# Reading a nanobody interface on an FeS cluster biogenesis protein

The starting design is a nanobody that sits across a glycine-rich loop, a neighbouring strand and a short helix of its target, an FeS cluster biogenesis domain-containing protein from Actinomycetota. All structures and binding outcomes here are computed, not measured.

Target sequence: MITLTDTAAVKVKELLQAEGADDMALRVAVRPGGCSGFSYEMFFDSDIAADDEQANYGEDVRVVVDPASAQLLVGATLDYKDGLNQAGFNIINPNATRSCGCGQSFS

Starting nanobody: QLQLVESGGGLVQAGGSLRLSCTASGSSDLMGWFRQGPGKEREFVAVINVENGGTYYVDSVKGRFTISRDNAKNTLYLQMNSLKSEDTAVYYCAAFVWRSGRGTAYWGKGTRVTVSS

A model of the two together, with the target as the first chain:
């Protein structure tokens, strides 16, 4: 299961509130494709399956991951950087040999 | 359902080599190897993208293990060289299929690898 940093959890909470989507969860998904064989996708989702893996960050942020993605995200961390050059979410996956510019944004 | 049949596990001396095989009954988007050592959770070892051949390895096996696939036989391989005692585990073949935006994992029953000094 993926882990969120405190900064990532705070940012997800802010985005849920800004979109009026307080009842939704953050879905993190692995997709086949990309230069490294797979890529990441993140979006807010209300369709949560019984076999999804779930993690909660406080009362407000729920993260859901489908069973296949969960296996590929073991040990991965979702971080958020709010820097002068570029703000955004980043997935740090110790199972990847090198980042190929795998920055993620909400779709 | 997708069926996965592993073979090739056994007892091997440290520094030795072993090749695992996994035959799949159908197609998938990614295939990989995971392992579960004594008292540990199942951990990722390696994955290969079936279409483009891209590979990933956990850092502890890079340079020692090679994942590969024979498309004609629908068979996944893991060549394990320079084996160490910490490589002792049950090794699981996995296949991952995406349909309608959702991924499903399929697992073999596992094959035991024991590395002795």
């Amino acid at each position: 299961m993926i882990t969120l940093t405190d900064t990532a959890a705070v940012k997800v909470k802010e985005l849920l509130q800004a979109e009026g989507a307080d009842d939704m969860a953050l879905r993190v998904a692995v997709r086949p494709g990309g230069c490294s064989g797979f890529s990441y996708e993140m979006f807010f989702d209300s369709d949560i399956a019984a076999d999804d893996e779930q993690a909660n960050y406080g009362e407000d942020v729920r993260v859901v991951v489908d069973p296949a993605s969960a296996q590929l995200l073991v040990g991965a961390t979702l971080d958020y950087k709010d820097g002068l050059n570029q703000a955004g979410f980043n997935i740090i996956n110790p199972n990847a040999t090198r980042s190929c510019g795998c920055g993620q944004s909400f779709s | 359902q997708l069926q996965l049949v592993e073979s090739g596990g056994g007892l091997v001396q440290a520094g030795g080599s072993l090749r695992l095989s996994c035959t799949a009954s159908g197609s998938s988007d990614l295939m990989g190897w995971f392992r579960q050592g004594p008292g540990k959770e199942r951990e990722f070892v390696a994955v290969i993208n079936v279409e483009n051949g891209g590979t990933y390895y956990v850092d502890s096996v890079k340079g020692r293990f090679t994942i590969s696939r024979d498309n004609a036989k629908n068979t996944l391989y893991l060549q394990m060289n320079s084996l160490k005692s910490e490589d002792t585990a049950v090794y699981y073949c996995a296949a991952f299929v995406w349909r309608s935006g959702r991924g499903t994992a399929y697992w073999g029953k596992g094959t035991r690898v024991t590395v002795s000094s």

Numbering runs sequentially along each chain, not by an antibody scheme. Binder Asn49 hydrogen-bonds to the target loop at Gly37, while binder Val47 and Tyr56 lie against target Phe38. Binder Trp98 covers target Val30 to Pro32, binder Phe96 meets the target helix at Ala68 and Leu72, and binder Arg102 forms salt bridges with target Asp51 and Asp52. Every swap is in the binder.

## Candidate 1

Thr55Ile ranks about level with the starting design, which stays the running best. Threonine has no stable target contact, and isoleucine only grazes target Ser36, though binder Tyr56 gains contact with target Asn95.

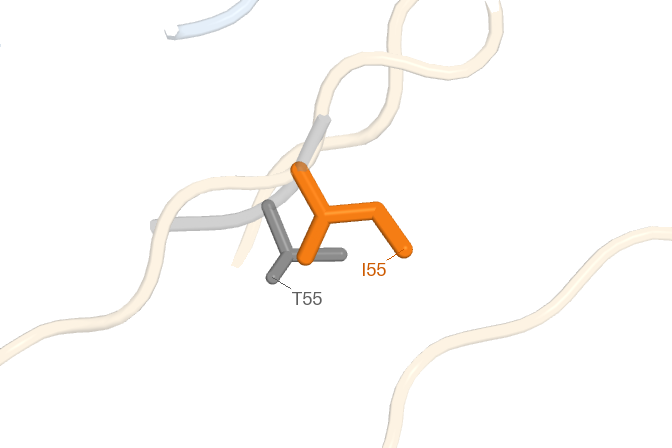
Thr55Ile, with the old side chain gray and the new one orange; target residues, blue in close-ups, are too distant to appear. Only one of the repeated predictions is pictured each time, with dashes for its possible hydrogen bonds; only those that persist from model to model count as bonds in the text.

## Candidate 2

Gly103Leu is predicted to bind better and becomes the running best. Glycine only skims target Asp66 to Ala68, whereas leucine rests against target Val30 and Ala68. Covering these nonpolar side chains probably outweighs the hydrogen bonds lost from binder Trp98 to target Val30 and binder Gly101 to target Arg31.

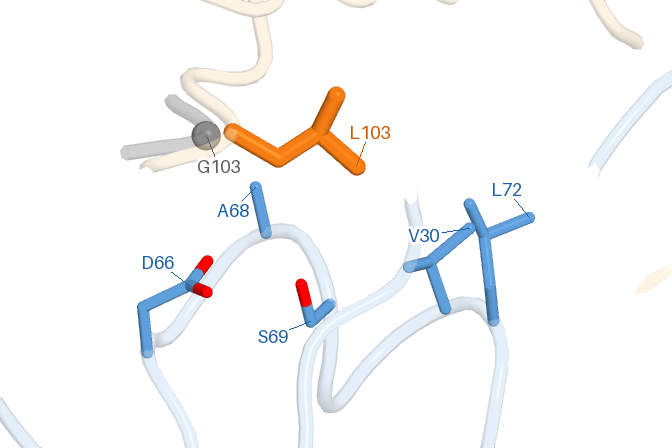
Gly103Leu beside target Val30, Asp66, Ala68 and Leu72.

## Candidate 3

Asn49Asp is expected to hurt and is dropped. Aspartate still lies against target Gly37, but its hydrogen bond moves from that residue's backbone to the backbone of target Gly33. Unlike asparagine, its charged side chain cannot donate a hydrogen bond, which may suit this loop less well.

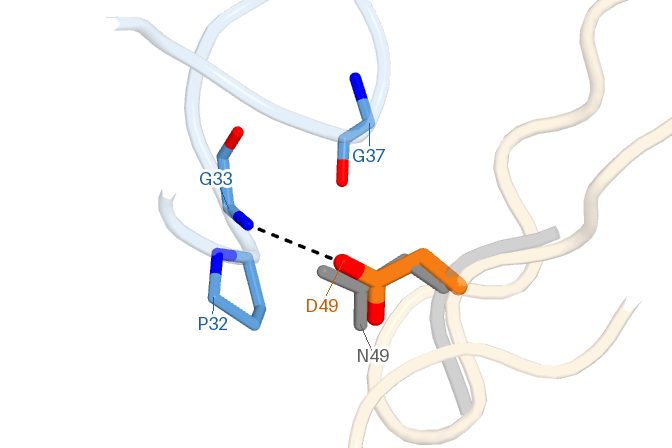
Asn49Asp beside target Pro32, Gly33 and Gly37.

## Candidate 4

Thr55Ile, now alongside Leu103, leaves predicted binding about unchanged and is not kept. Either side chain merely brushes target Ser36, and binder Phe44 loses contact with target Leu72 at no evident cost.

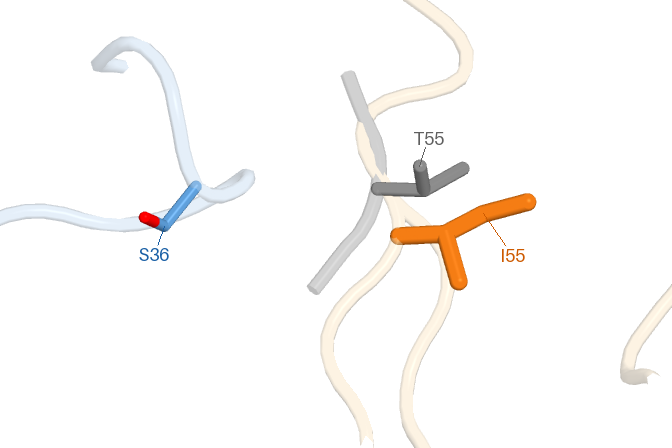
Thr55Ile near target Ser36.

## Candidate 5

Tyr56Trp with Leu103Phe ranks far lower and is discarded. In the running best, tyrosine meets target Phe38 and Ala96, and leucine meets target Val30 and Ala68. Larger rings might crowd either site, but the complex cannot be placed reliably, and neither swap can be blamed alone.

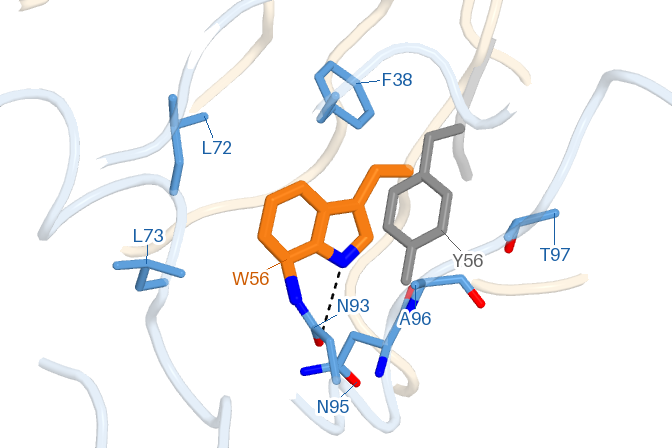
Tyr56Trp among target Phe38, Leu72, Asn95 and Ala96.

## Candidate 6

Val47Gly with Arg102Glu is predicted to bind more weakly and is set aside. Glycine gives up valine's contact with target Phe38. Glutamate loses the salt bridges to target Asp51 and Asp52 and the contact with Asp66, an acidic patch likely to repel it. Binder Leu103 also leaves target Val30. Either swap could account for the decline.

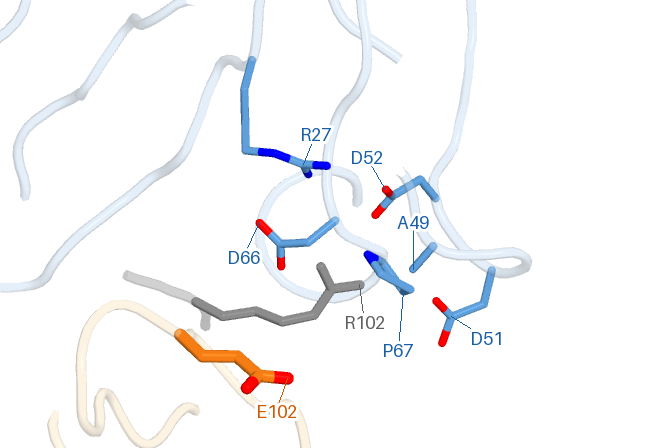
Arg102Glu near target Arg27, Asp51, Asp52 and Asp66.

## Candidate 7

Thr104Asp makes little difference in silico, so Thr104 stays. Both residues hardly reach target Ala68, suggesting that the new charge sits at the margin of the interface.

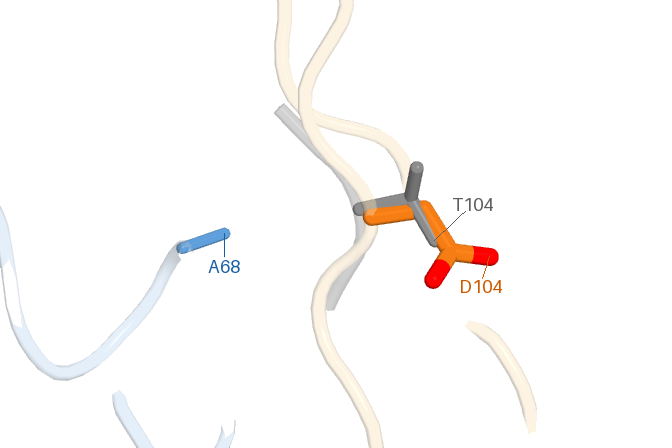
Thr104Asp near target Ala68.

## Candidate 8

Asn49Arg underperforms in silico and is dropped. Arginine lies along target Gly33 and Gly37 but lacks asparagine's hydrogen bond to the Gly37 backbone. Both charges have now fared worse here, which points to that lost bond as a shared cause.

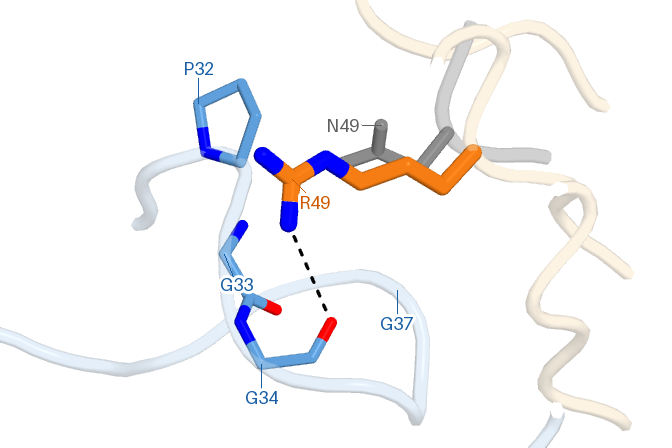
Asn49Arg beside target Pro32, Gly33, Gly34 and Gly37.

## Candidate 9

Thr55Asn with Phe96Asp is predicted to bind far worse and is discarded. Threonine only grazes target Ser36, while phenylalanine covers target Ala68 and Leu72. A charge against that nonpolar helix face is a plausible cause, but the swaps are not separated and no dependable pose emerges.

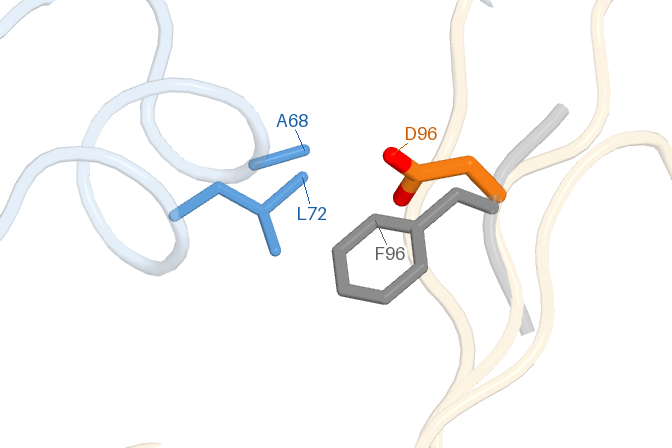
Phe96Asp, laid onto the earlier design's pose, beside target Ala68 and Leu72.

## Candidate 10

Gly54Ala ranks about the same and is not adopted. Both residues skim target Ser36 and Gly37. Binder Tyr56 gains a hydrogen bond to the target Ser36 backbone, but binder Leu30 and Val47 leave target Phe38, and binder Leu103 leaves target Val30. These changes may cancel.

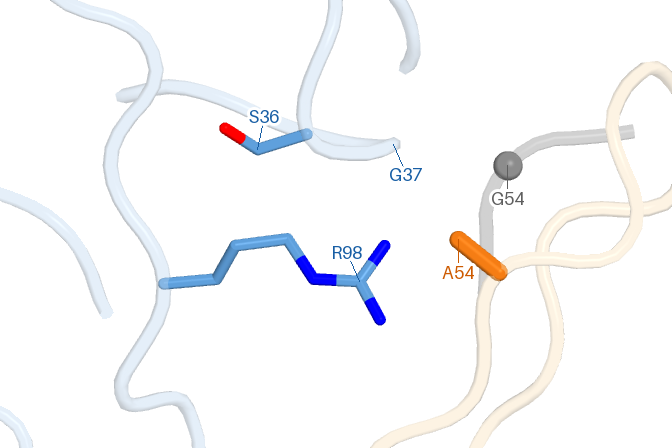
Gly54Ala near target Ser36, Gly37 and Arg98.

## Candidate 11

Asn49Val with Arg102Asn is expected to hurt greatly and is dropped. Valine's side chain cannot hydrogen-bond to target Gly37, and neutral asparagine cannot form salt bridges with target Asp51 and Asp52. Both losses may matter, though the modelled placement is too uncertain to show new contacts.

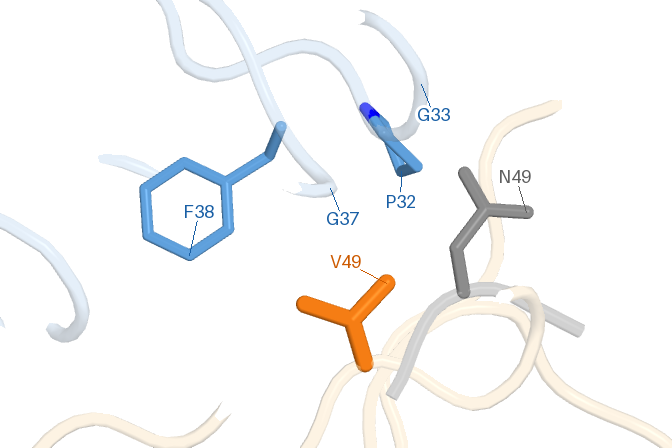
Asn49Val beside target Pro32, Gly33, Gly37 and Phe38.

## Candidate 12

Tyr56Phe is predicted to bind about as well, and tyrosine stays. The ring keeps target Phe38 and Ala96 and adds Ser36 and Gly37, while binder Val47 and Leu103 lose target Phe38 and Val30, respectively. The hydroxyl seems dispensable in this design.

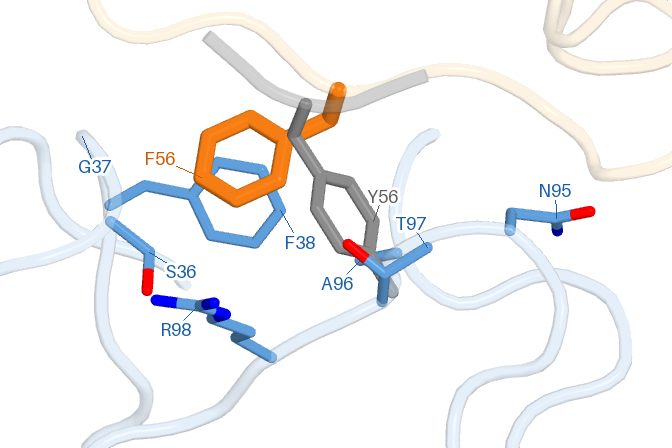
Tyr56Phe among target Ser36, Gly37, Phe38 and Ala96.

## Candidate 13

Tyr56Asp with Leu103Arg underperforms badly in silico and is discarded. Charges replace the ring against target Phe38 and Ala96 and the leucine against target Val30 and Ala68. Burying unpaired charges is generally costly, but with no trustworthy pose and two simultaneous swaps, that explanation remains an inference.

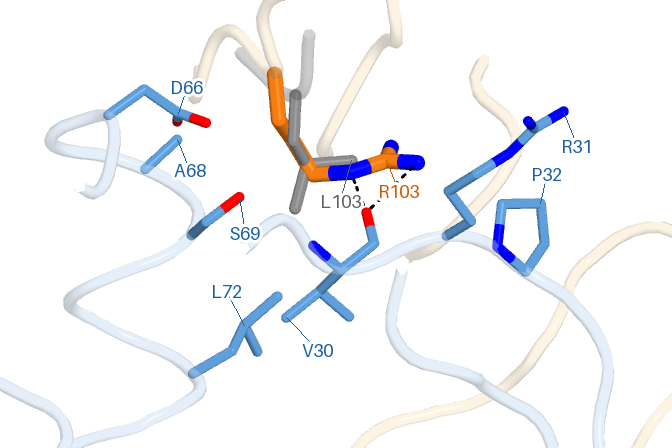
Leu103Arg among target Val30, Arg31, Asp66 and Ala68.

## Candidate 14

Leu103Met roughly ties with the running best in silico, so leucine remains. Methionine preserves the contacts with target Val30 and Ala68 and also reaches Arg31. A flexible nonpolar chain of similar size apparently does the same job.

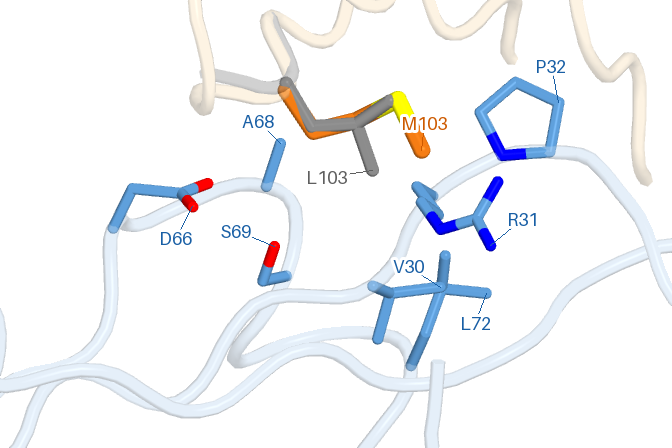
Leu103Met beside target Val30, Arg31 and Ala68.

## Candidate 15

Leu103Tyr ranks lower and is not kept. Tyrosine retains leucine's partners, adds target Arg31 and Asp66, and hydrogen-bonds to the target Val30 backbone. However, the nanobody shifts: binder Asn49 trades its packing against target Gly37 for Pro32 and Phe38, and binder Phe44 and Phe96 lose target Leu72 as binder Tyr56 gains it. The bulky ring may win local contacts at the expense of the wider fit.

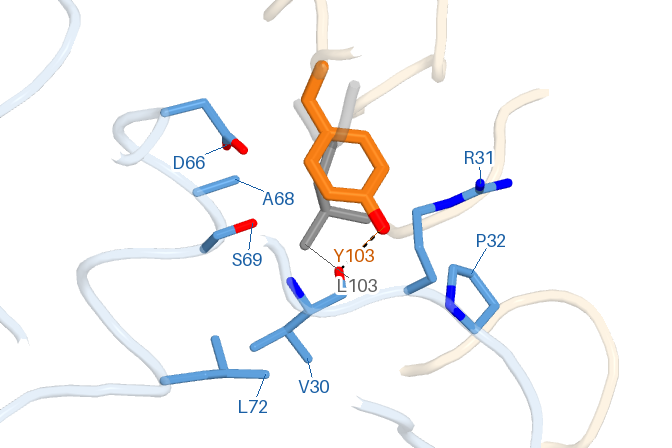
Leu103Tyr among target Val30, Arg31, Asp66 and Ala68.

## Candidate 16

Thr55Ile with Ala105Pro is predicted to bind far more tightly, and both swaps enter the running best. Their own contacts do not explain this: isoleucine grazes target Phe38 and Ser107 in place of Ser36, and proline loses alanine's contact with target Ala68.

Elsewhere, binder Phe44 gains target Val74, and binder Tyr56 settles against target Leu72 and hydrogen-bonds to its backbone. Binder Phe96 and Trp107 release target Leu72 and Gln71, respectively. Because Thr55Ile alone changes little, proline's backbone restraint may favor this arrangement, alone or together with isoleucine.

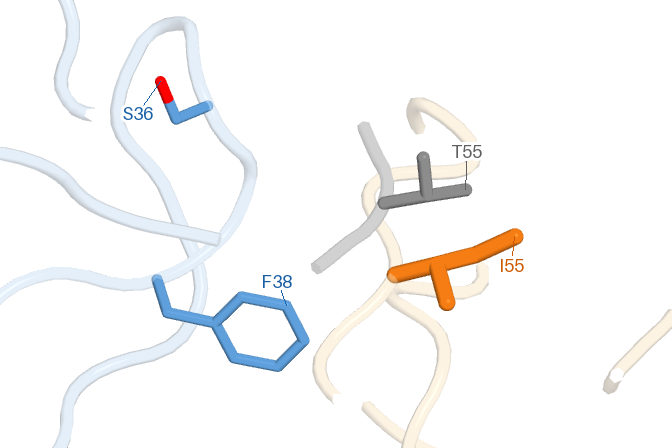
Thr55Ile near target Ser36 and Phe38.

## Candidate 17

Asn49Asp, made on the new running best, ranks far lower and is dropped. The hydrogen bond again moves from target Gly37 to Gly33, and now the packing against Gly37 goes too. Binder Tyr56 gains target Gly37 but loses both interactions with Leu72, and binder Phe44 leaves target Val74. Asn49 may therefore help support the new arrangement.

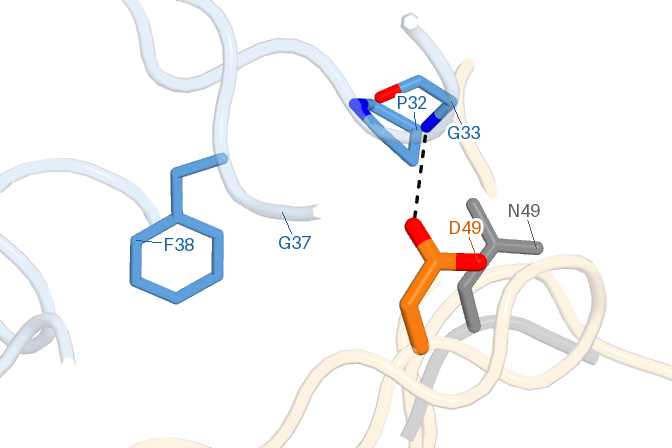
Asn49Asp beside target Pro32, Gly33, Gly37 and Phe38.

## Candidate 18

Val47Thr with Leu103Met is predicted to bind much more weakly and is set aside. Threonine only brushes target Phe38 and Leu72, while methionine keeps target Val30, Pro32 and Ala68. The nanobody shifts, separating binder Leu30 from target Pro32 and binder Phe44 from target Val74, and breaking binder Tyr56's hydrogen bond to target Leu72. Since methionine is tolerated in candidate 14, suspicion falls on the polar threonine replacing valine against Phe38, although the backgrounds differ.

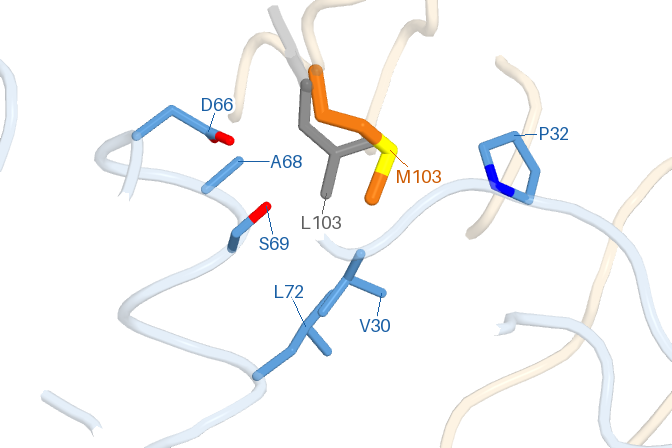
Leu103Met beside target Val30, Pro32 and Ala68.

## Candidate 19

Asn52Ser leaves the ranking essentially unchanged and is not adopted. Asparagine lightly touches target Gly34 and Gly37, and serine only Gly37, so there seems little to lose.

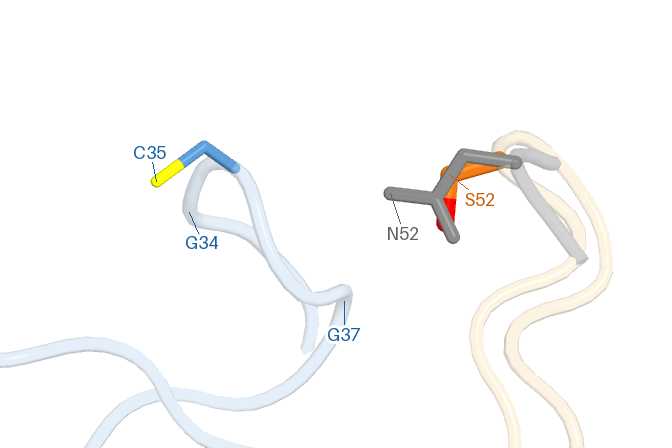
Asn52Ser near target Gly34, Cys35 and Gly37.

## What this target wants from a binder

The overall best is candidate 16, which carries Thr55Ile, Gly103Leu and Ala105Pro. It has a confidently modelled interface and is predicted to bind far better than the start.

Final nanobody: QLQLVESGGGLVQAGGSLRLSCTASGSSDLMGWFRQGPGKEREFVAVINVENGGIYYVDSVKGRFTISRDNAKNTLYLQMNSLKSEDTAVYYCAAFVWRSGRLTPYWGKGTRVTVSS

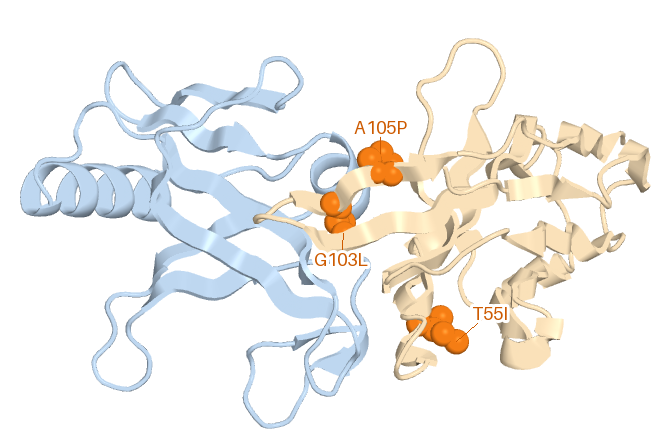
The final complex, with the target pale blue, the binder pale orange and side chains that differ from the start as orange spheres.

The predictions favor a largely nonpolar interface. Binder position 103 suits leucine against target Val30, Pro32 and Ala68, with methionine comparable as a single swap. The best design also keeps Val47 against target Phe38, Phe96 against target Ala68 and Trp98 along the target strand. Position 56 suits an aromatic ring, and its tyrosine finally contacts target Phe38, Leu72 and Phe106, among others. Pro105 with Ile55 is favored as a pair, apparently through indirect effects.

Two polar anchors complete the fit: the neutral amide of binder Asn49 at the target Gly37 backbone and, on evidence from paired swaps only, positive binder Arg102 at target Asp51 and Asp52. The predictions disfavor either charge at 49, tyrosine at 103, and combinations that put polar or charged groups on the nonpolar contacts or enlarge both 56 and 103. The single swaps tried at peripheral binder positions 52, 54, 55 and 104 are expected to change little.